A valine on a helix of the target, a DUF7716 domain-containing protein from Actinomycetes, meets two loops of the starting nanobody at once. Around it lie hydrophobic side chains, backbone groups and charges.

Target sequence (possibly one domain of the protein): MQSTLAEVLRTAAVLPWDHALYVSAGAGALTEETPVLVWDVDDVVDDGSDLPAAARALGYEYLIGIQDVRGVVENARAQRPAPTIADLLAALRYYVAHDAFISWR

Starting nanobody: QVQLVESGGGSVQPGESLRLSCQASGRGARLHYMAWYRQAPGKQRELVARISIYLDPDYGDSAWGRFTISRDNTRNTVYLQMTSLNVEDTAVYYCNGELRYRGRGREREDYWGRGTQVTVSS

This is the structural model for those sequences.
């Protein structure tokens, strides 16, 4: 399934827990409009890459699992009751960059 | 195998600026993180700055307000713009890169350049 980071952040709670996000390594800075593939992490080609055929066809790489996206969104909502999509994106970018949840205090 | 080659080091006077570059080459040169470390004589190596492949930077204490890290993913090159240099900035500056694999795997490999000397003196 192809989508955007904004749509994934909006719908994270209903996406399948056993899927992940894949993005172009050439994406540069992640934005709300960044195209993503949402795909079963275990539906991979047998070539040691650990990539789905659909991700390989697009030149996409693993970004983050849906369980972790849900964790990012839940953590952000625990800090701000109604975070914007921009807030959620900042939290996701922080998590991807630091392997840790953002803190807004 | 990834090779990191630094350039742009040299001698400058206090208050001047320098721009360091580090180019990654070889198989797997698309590094998830690239960073600058430095080591002054008699001191431990310290992080100056690092930047992810998604262009999110993180700065060490020594860089605050004076140094800017950036990277060009099409050239596999990281830069460190240093301004308002002072004698305490004299050190060997090392490029570091962390390779993460493209799939879900968590394997990581670190690569280091040979370093480039920066000397700030009157």
């Amino acid at each position: 399934m192809q989508s955007t980071l904004a749509e994934v952040l909006r719908t994270a709670a209903v996406l399948p827990w056993d899927h992940a996000l894949y993005v172009s390594a050439g994406a540069g800075a992640l934005t709300e409009e960044t195209p993503v593939l949402v795909w079963d992490v275990d539906d991979v080609v047998d070539d040691g890459s650990d990539l789905p055929a659909a991700a390989r066809a697009l030149g996409y790489e693993y970004l983050i699992g849906i369980q972790d996206v849900r964790g990012v969104v839940e953590n952000a909502r625990a800090q701000r009751p109604a975070p914007t999509i921009a807030d959620l994106l900042a939290a996701l970018r922080y998590y991807v960059a630091h392997d840790a949840f953002i803190s807004w205090r | 195998q990834v090779q990191l080659v630094e350039s742009g080091g040299g001698s400058v006077q206090p208050g001047e600026s320098l721009r360091l570059s580090c180019q990654a080459s070889g198989r797997g040169a698309r590094l998830h993180y690239m960073a600058w470390y430095r080591q002054a004589p008699g001191k431990q190596r310290e992080l100056v700055a690092r930047i992810s492949i998604y262009l999110d930077p993180d700065y060490g204490d020594s860089a605050w307000g004076r140094f800017t890290i950036s990277r060009d993913n099409t050239r596999n090159t990281v830069y460190l713009q240093m301004t308002s240099l002072n004698v305490e900035d004299t050190a060997v500056y090392y490029c570091n890169g962390e390779l993460r694999y493209r799939g879900r795997g968590r394997e990581r490999e670190d690569y280091w350049g040979r370093g480039t000397q920066v000397t700030v003196s009157s």

All structures and mutation effects here come from computational prediction, not measurement. Numbering is sequential along each chain, and residues belong to the nanobody unless assigned to the target. CDR1 to CDR3 are its binding loops, and the parent is the best design so far.

## Round 1

Problem: What does Tyr33Ala in CDR1 do?

Solution: It is expected to help, and is kept. Tyr33 hydrogen-bonds to the backbone of target Val96 and Ala97, whereas alanine makes no lasting contact. Arg102 loses its backbone bond to target Tyr62, but His32 gains a bond to the backbone of target Val96, perhaps because the loop resettles.

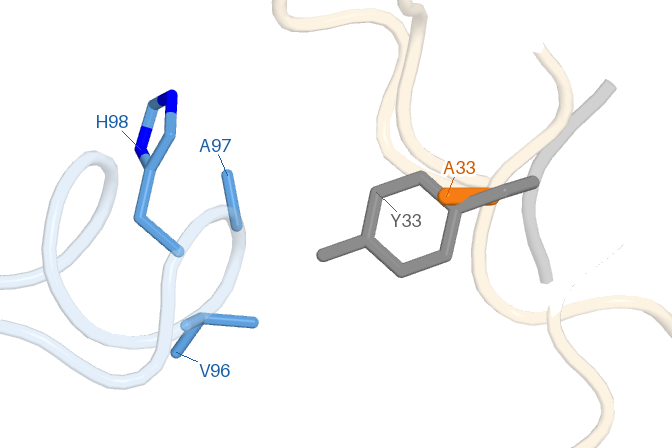
Tyr33Ala, old side chain gray and new orange, with target Val96, Ala97 and His98 in blue. These views use one predicted model apiece and draw its polar contacts as dashes; the text counts only contacts that most of the models share.

## Round 2

Problem: How does Asp56Asn in CDR2 fare?

Solution: It is predicted to be very damaging. Asp56 forms a salt bridge with target Arg93, and the variant cannot be placed reliably. Asparagine is similar in size but neutral, which points to the lost charge.

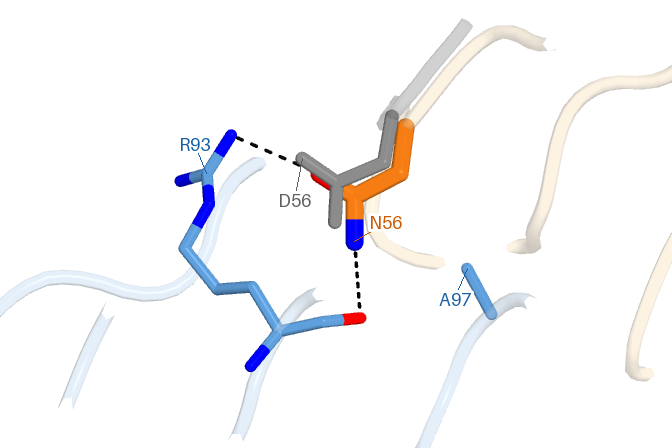
Asp56Asn beside target Arg93 and Ala97.

## Round 3

Problem: What follows from Arg102Met in CDR3?

Solution: The predicted effect is strongly negative. Arg102 only grazes target Asp50, yet methionine leaves the binding mode uncertain. The contacts do not explain this.

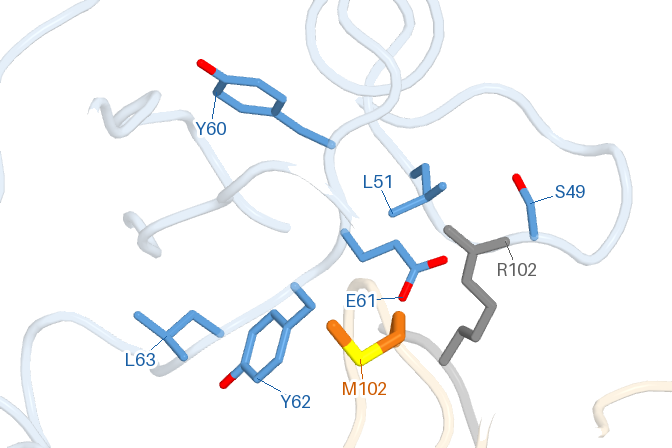
Arg102Met near target Tyr60, Glu61 and Tyr62.

## Round 4

Problem: What is the effect of Arg30Gly in CDR1?

Solution: It is expected to hurt. Arg30 lies against target Ala25, hydrogen-bonds to its backbone and pairs with target Glu61. Glycine, lacking a side chain, keeps none of this.

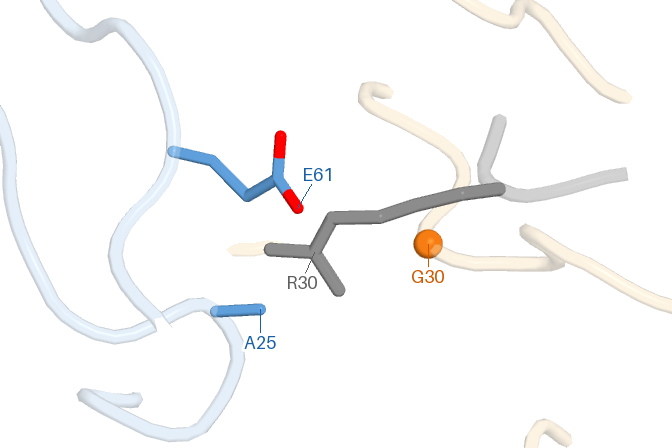
Arg30Gly with target Ala25 and Glu61.

## Round 5

Problem: How does Leu55Phe/Arg102Tyr/Gly105His, spanning CDR2 and CDR3, compare with the parent?

Solution: It is predicted to be advantageous and becomes the parent. Phe55 rests on target Gly28, as leucine does. Tyr102 trades a glancing contact for packing against target Tyr62, His105 newly brushes target Asp50, and Arg106 gains a salt bridge to target Asp68. This round alone cannot apportion the credit.

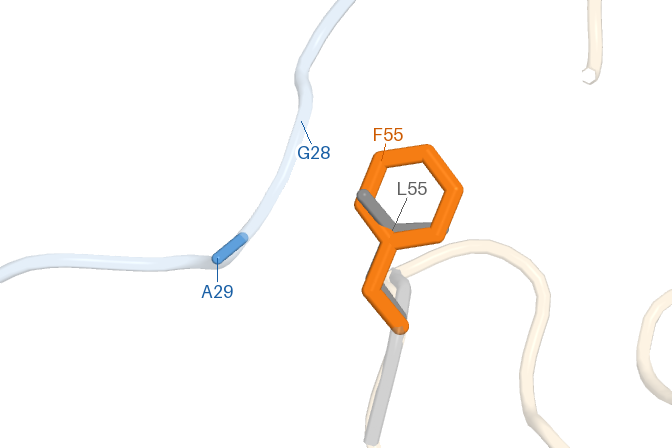
Leu55Phe beside target Gly28 and Ala29.

## Round 6

Problem: What happens with the reversal Phe55Leu?

Solution: The design is less likely to bind, by the model, so Phe55 stays. Both side chains touch target Gly28, but a flat ring may cover the exposed glycine backbone better.

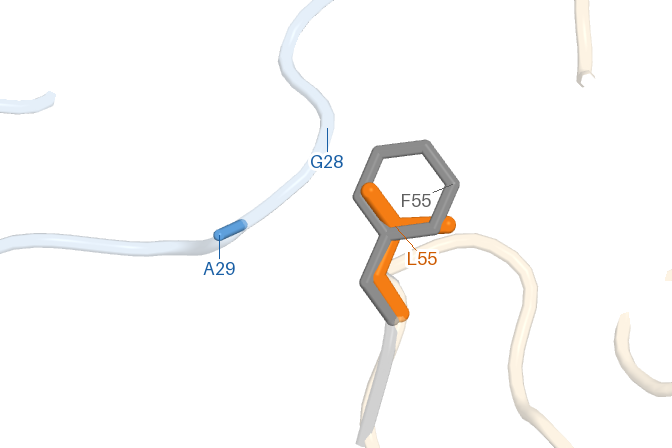
Phe55Leu beside target Gly28 and Ala29.

## Round 7

Problem: What does Arg30Ser/Arg106Lys do in CDR1 and CDR3?

Solution: The pair is predicted to be very harmful, with no dependable placement. The arginines pair with target Glu61 and Asp68, respectively. Serine loses reach and charge, while lysine stays positive with fewer hydrogen-bond donors. Either could contribute.

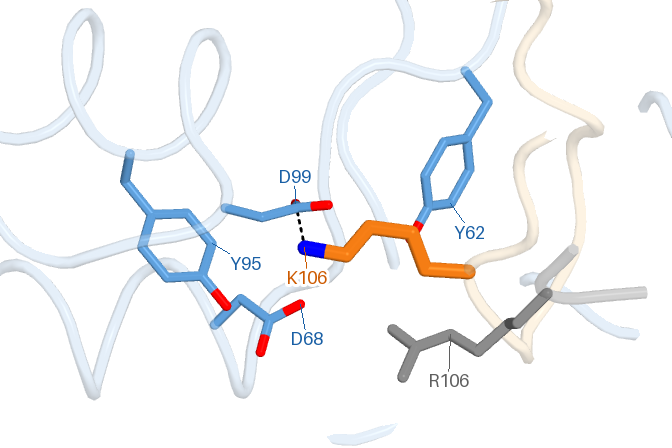
Arg106Lys with target Asp68, Tyr95 and Asp99.

## Round 8

Problem: How does Ser52Gly/Phe55Ser/Tyr102Arg, in CDR2 and CDR3, fare?

Solution: It is expected to hurt badly. The parent's residues lie against target Ala97, Gly28 and Tyr62, respectively, while the variant finds no clear fit. Removing two rings and a small side chain plausibly costs too much packing.

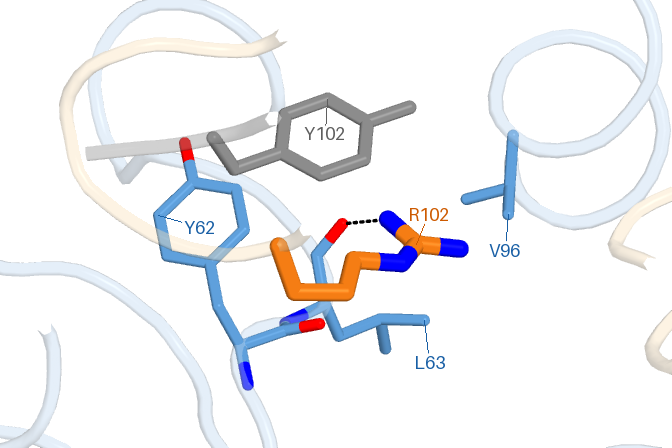
Tyr102Arg near target Tyr62, Leu63 and Val96.

## Round 9

Problem: What comes of Arg30Asp/Tyr54Phe in CDR1 and CDR2?

Solution: By the model, this variant is far less likely to bind, and its position is uncertain. Tyr54 nestles among target Val23, Leu30, Leu63 and Val96 and hydrogen-bonds to target Glu61. That glutamate may suffer twice, since phenylalanine lacks the hydroxyl and aspartate replaces its positive partner with a like charge.

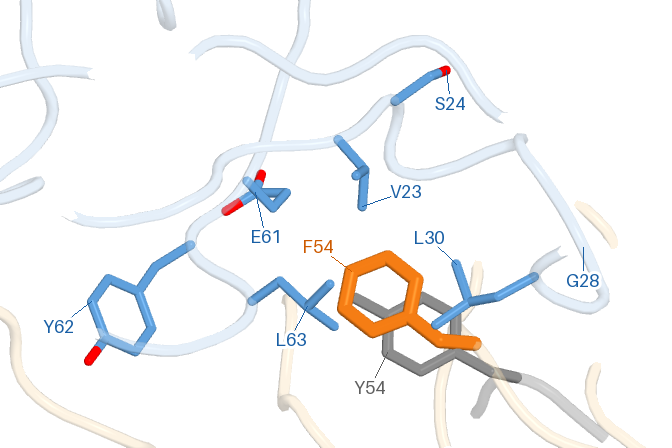
Tyr54Phe among target Val23, Leu30, Glu61 and Leu63.

## Round 10

Problem: What is the effect of Arg30Val/His32Trp/Arg106Pro in CDR1 and CDR3?

Solution: The predicted effect is sharply negative, and no convincing complex emerges. Valine and proline cannot form the salt bridges to target Glu61 and Asp68, and tryptophan may be too bulky where His32 meets target Val96. These causes cannot be separated.

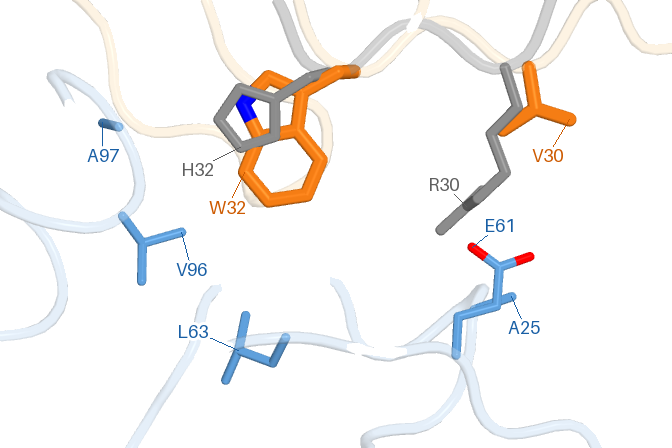
His32Trp and Arg30Val with target Ala25, Glu61 and Val96.

## Round 11

Problem: What does Ser52Thr/Pro57Glu do in CDR2?

Solution: It is predicted to be helpful, and both mutations carry forward. Residue 52 touches target Ala97 before and after, while residue 57 has no stable contact in either form. Threonine's extra methyl or a loop freed of proline might matter, but the contacts leave this open.

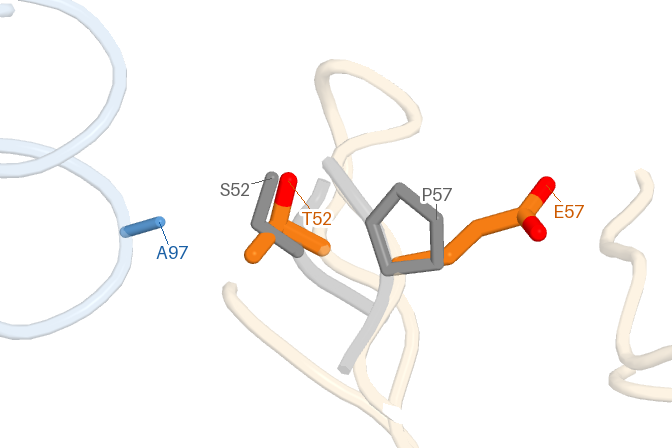
Ser52Thr and Pro57Glu with target Ala97.

## Round 12

Problem: How does Asp56Asn/Asp58Tyr in CDR2 compare with the parent?

Solution: It is predicted to be severely damaging, leaving no trustworthy arrangement. Asp56 pairs with target Arg93, and Asp58 hydrogen-bonds to target His98. Given round 2, Asp56Asn could suffice, so the tyrosine's share is unknown.

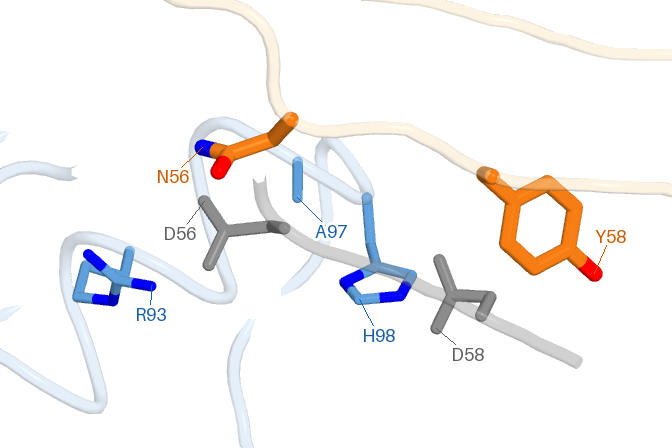
Asp56Asn and Asp58Tyr with target Arg93, Ala97 and His98.

## Round 13

Problem: What follows from Arg50His/Tyr102Phe in CDR2 and CDR3?

Solution: The pair is expected to hurt greatly. Arg50 hydrogen-bonds to the backbone of target Ala97, which the shorter histidine scarcely reaches. Phe102 still meets target Tyr62, and Arg108 gains a salt bridge to target Asp99, but His32 stops packing against target Val96. A looser hold on the helix is plausible, though neither mutation is tested alone.

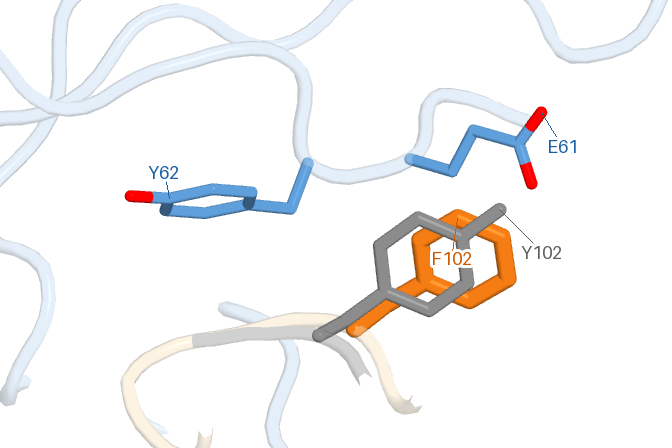
Tyr102Phe beside target Glu61 and Tyr62.

## Round 14

Problem: What happens with Arg106Phe in CDR3?

Solution: It is predicted to be tolerated, with about no change, and the parent stays. Arg106 forms salt bridges with target Asp68 and Asp99 and a hydrogen bond with target Tyr95, whereas phenylalanine holds no lasting contact. Those polar bonds may only just repay the cost of shedding water.

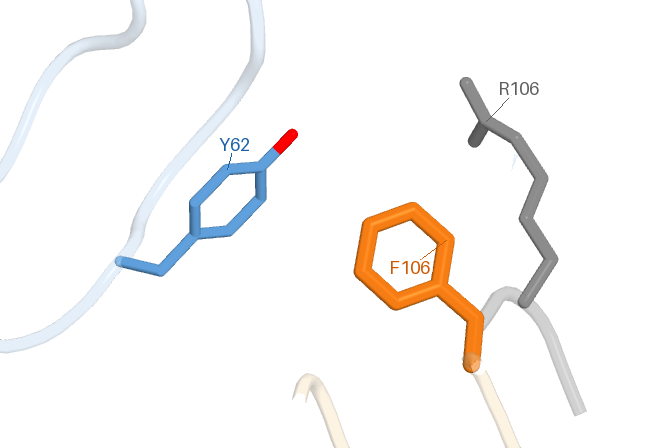
Arg106Phe near target Tyr62, with the old binder laid onto the new pose.

## Round 15

Problem: How does Tyr54Thr/Arg100Pro/Arg106Ala, in CDR2 and CDR3, fare?

Solution: Binding is much less likely, by the model, and no reliable orientation appears. Threonine probably underfills Tyr54's hydrophobic patch, and proline cannot donate Arg100's hydrogen bond to the backbone of target Val96. Round 14 suggests that losing Arg106's contacts matters less.

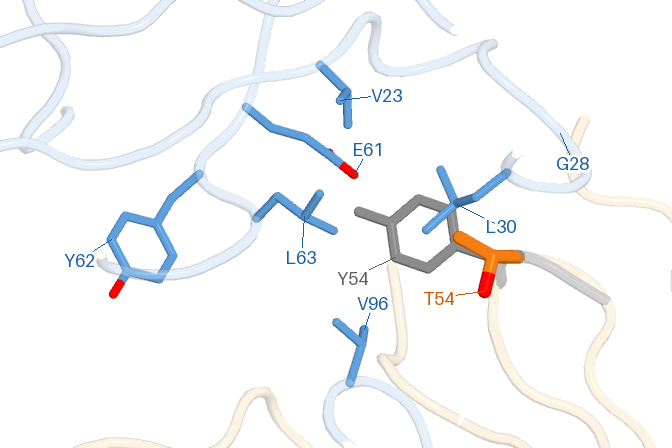
Tyr54Thr among target Val23, Leu30, Leu63 and Val96, with the variant laid onto the parent's pose.

## Round 16

Problem: What does His32Phe in CDR1 do?

Solution: The predicted effect is positive, and the mutation is kept. His32 touches target Val96 and hydrogen-bonds to its backbone. Phenylalanine gives up that bond but covers both target Val96 and Ala97, suggesting that a nonpolar ring suits this surface better.

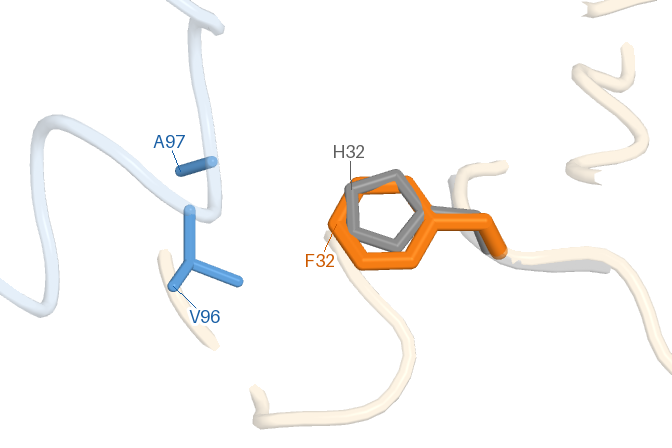
His32Phe beside target Val96 and Ala97.

## What this target wants

The best design carries Tyr33Ala/Leu55Phe/Arg102Tyr/Gly105His/Ser52Thr/Pro57Glu/His32Phe and, by the model, is far more likely to bind than the start.

Final nanobody: QVQLVESGGGSVQPGESLRLSCQASGRGARLFAMAWYRQAPGKQRELVARITIYFDEDYGDSAWGRFTISRDNTRNTVYLQMTSLNVEDTAVYYCNGELRYYGRHREREDYWGRGTQVTVSS

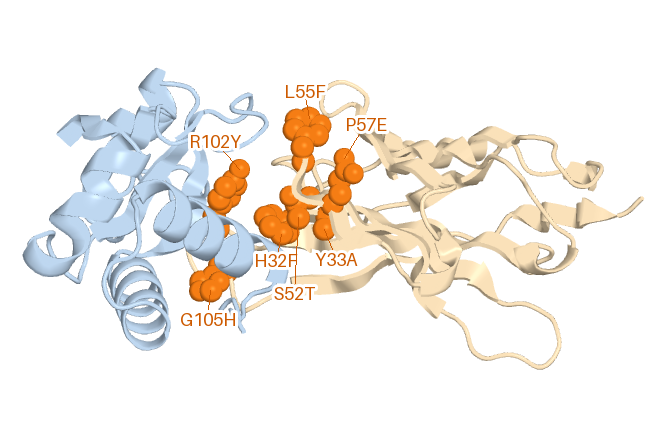
The final complex, target pale blue and binder pale orange, with side chains that differ from the start as orange spheres.

The predictions favor aromatic rings on nonpolar surfaces, most clearly Phe32 on target Val96 and Ala97, and Phe55 on target Gly28. Tyr54 in the hydrophobic patch and Tyr102 on target Tyr62 fit this pattern, although they are tested only in combinations.

They also favor complementary charges, with Arg30 facing target Glu61 and Asp56 facing target Arg93. Long donors at Arg50 and Arg100 reach the target's helical backbone, and Asp58 bonds to target His98, though their separate worth is untested. Position 33 does better with alanine than tyrosine, and position 106 can give up its salt bridges.

The changes to avoid, by these predictions, are removing the charge at 30 or 56, shrinking Phe55 and placing methionine at 102. Shortening Arg50 or Tyr54 also looks risky.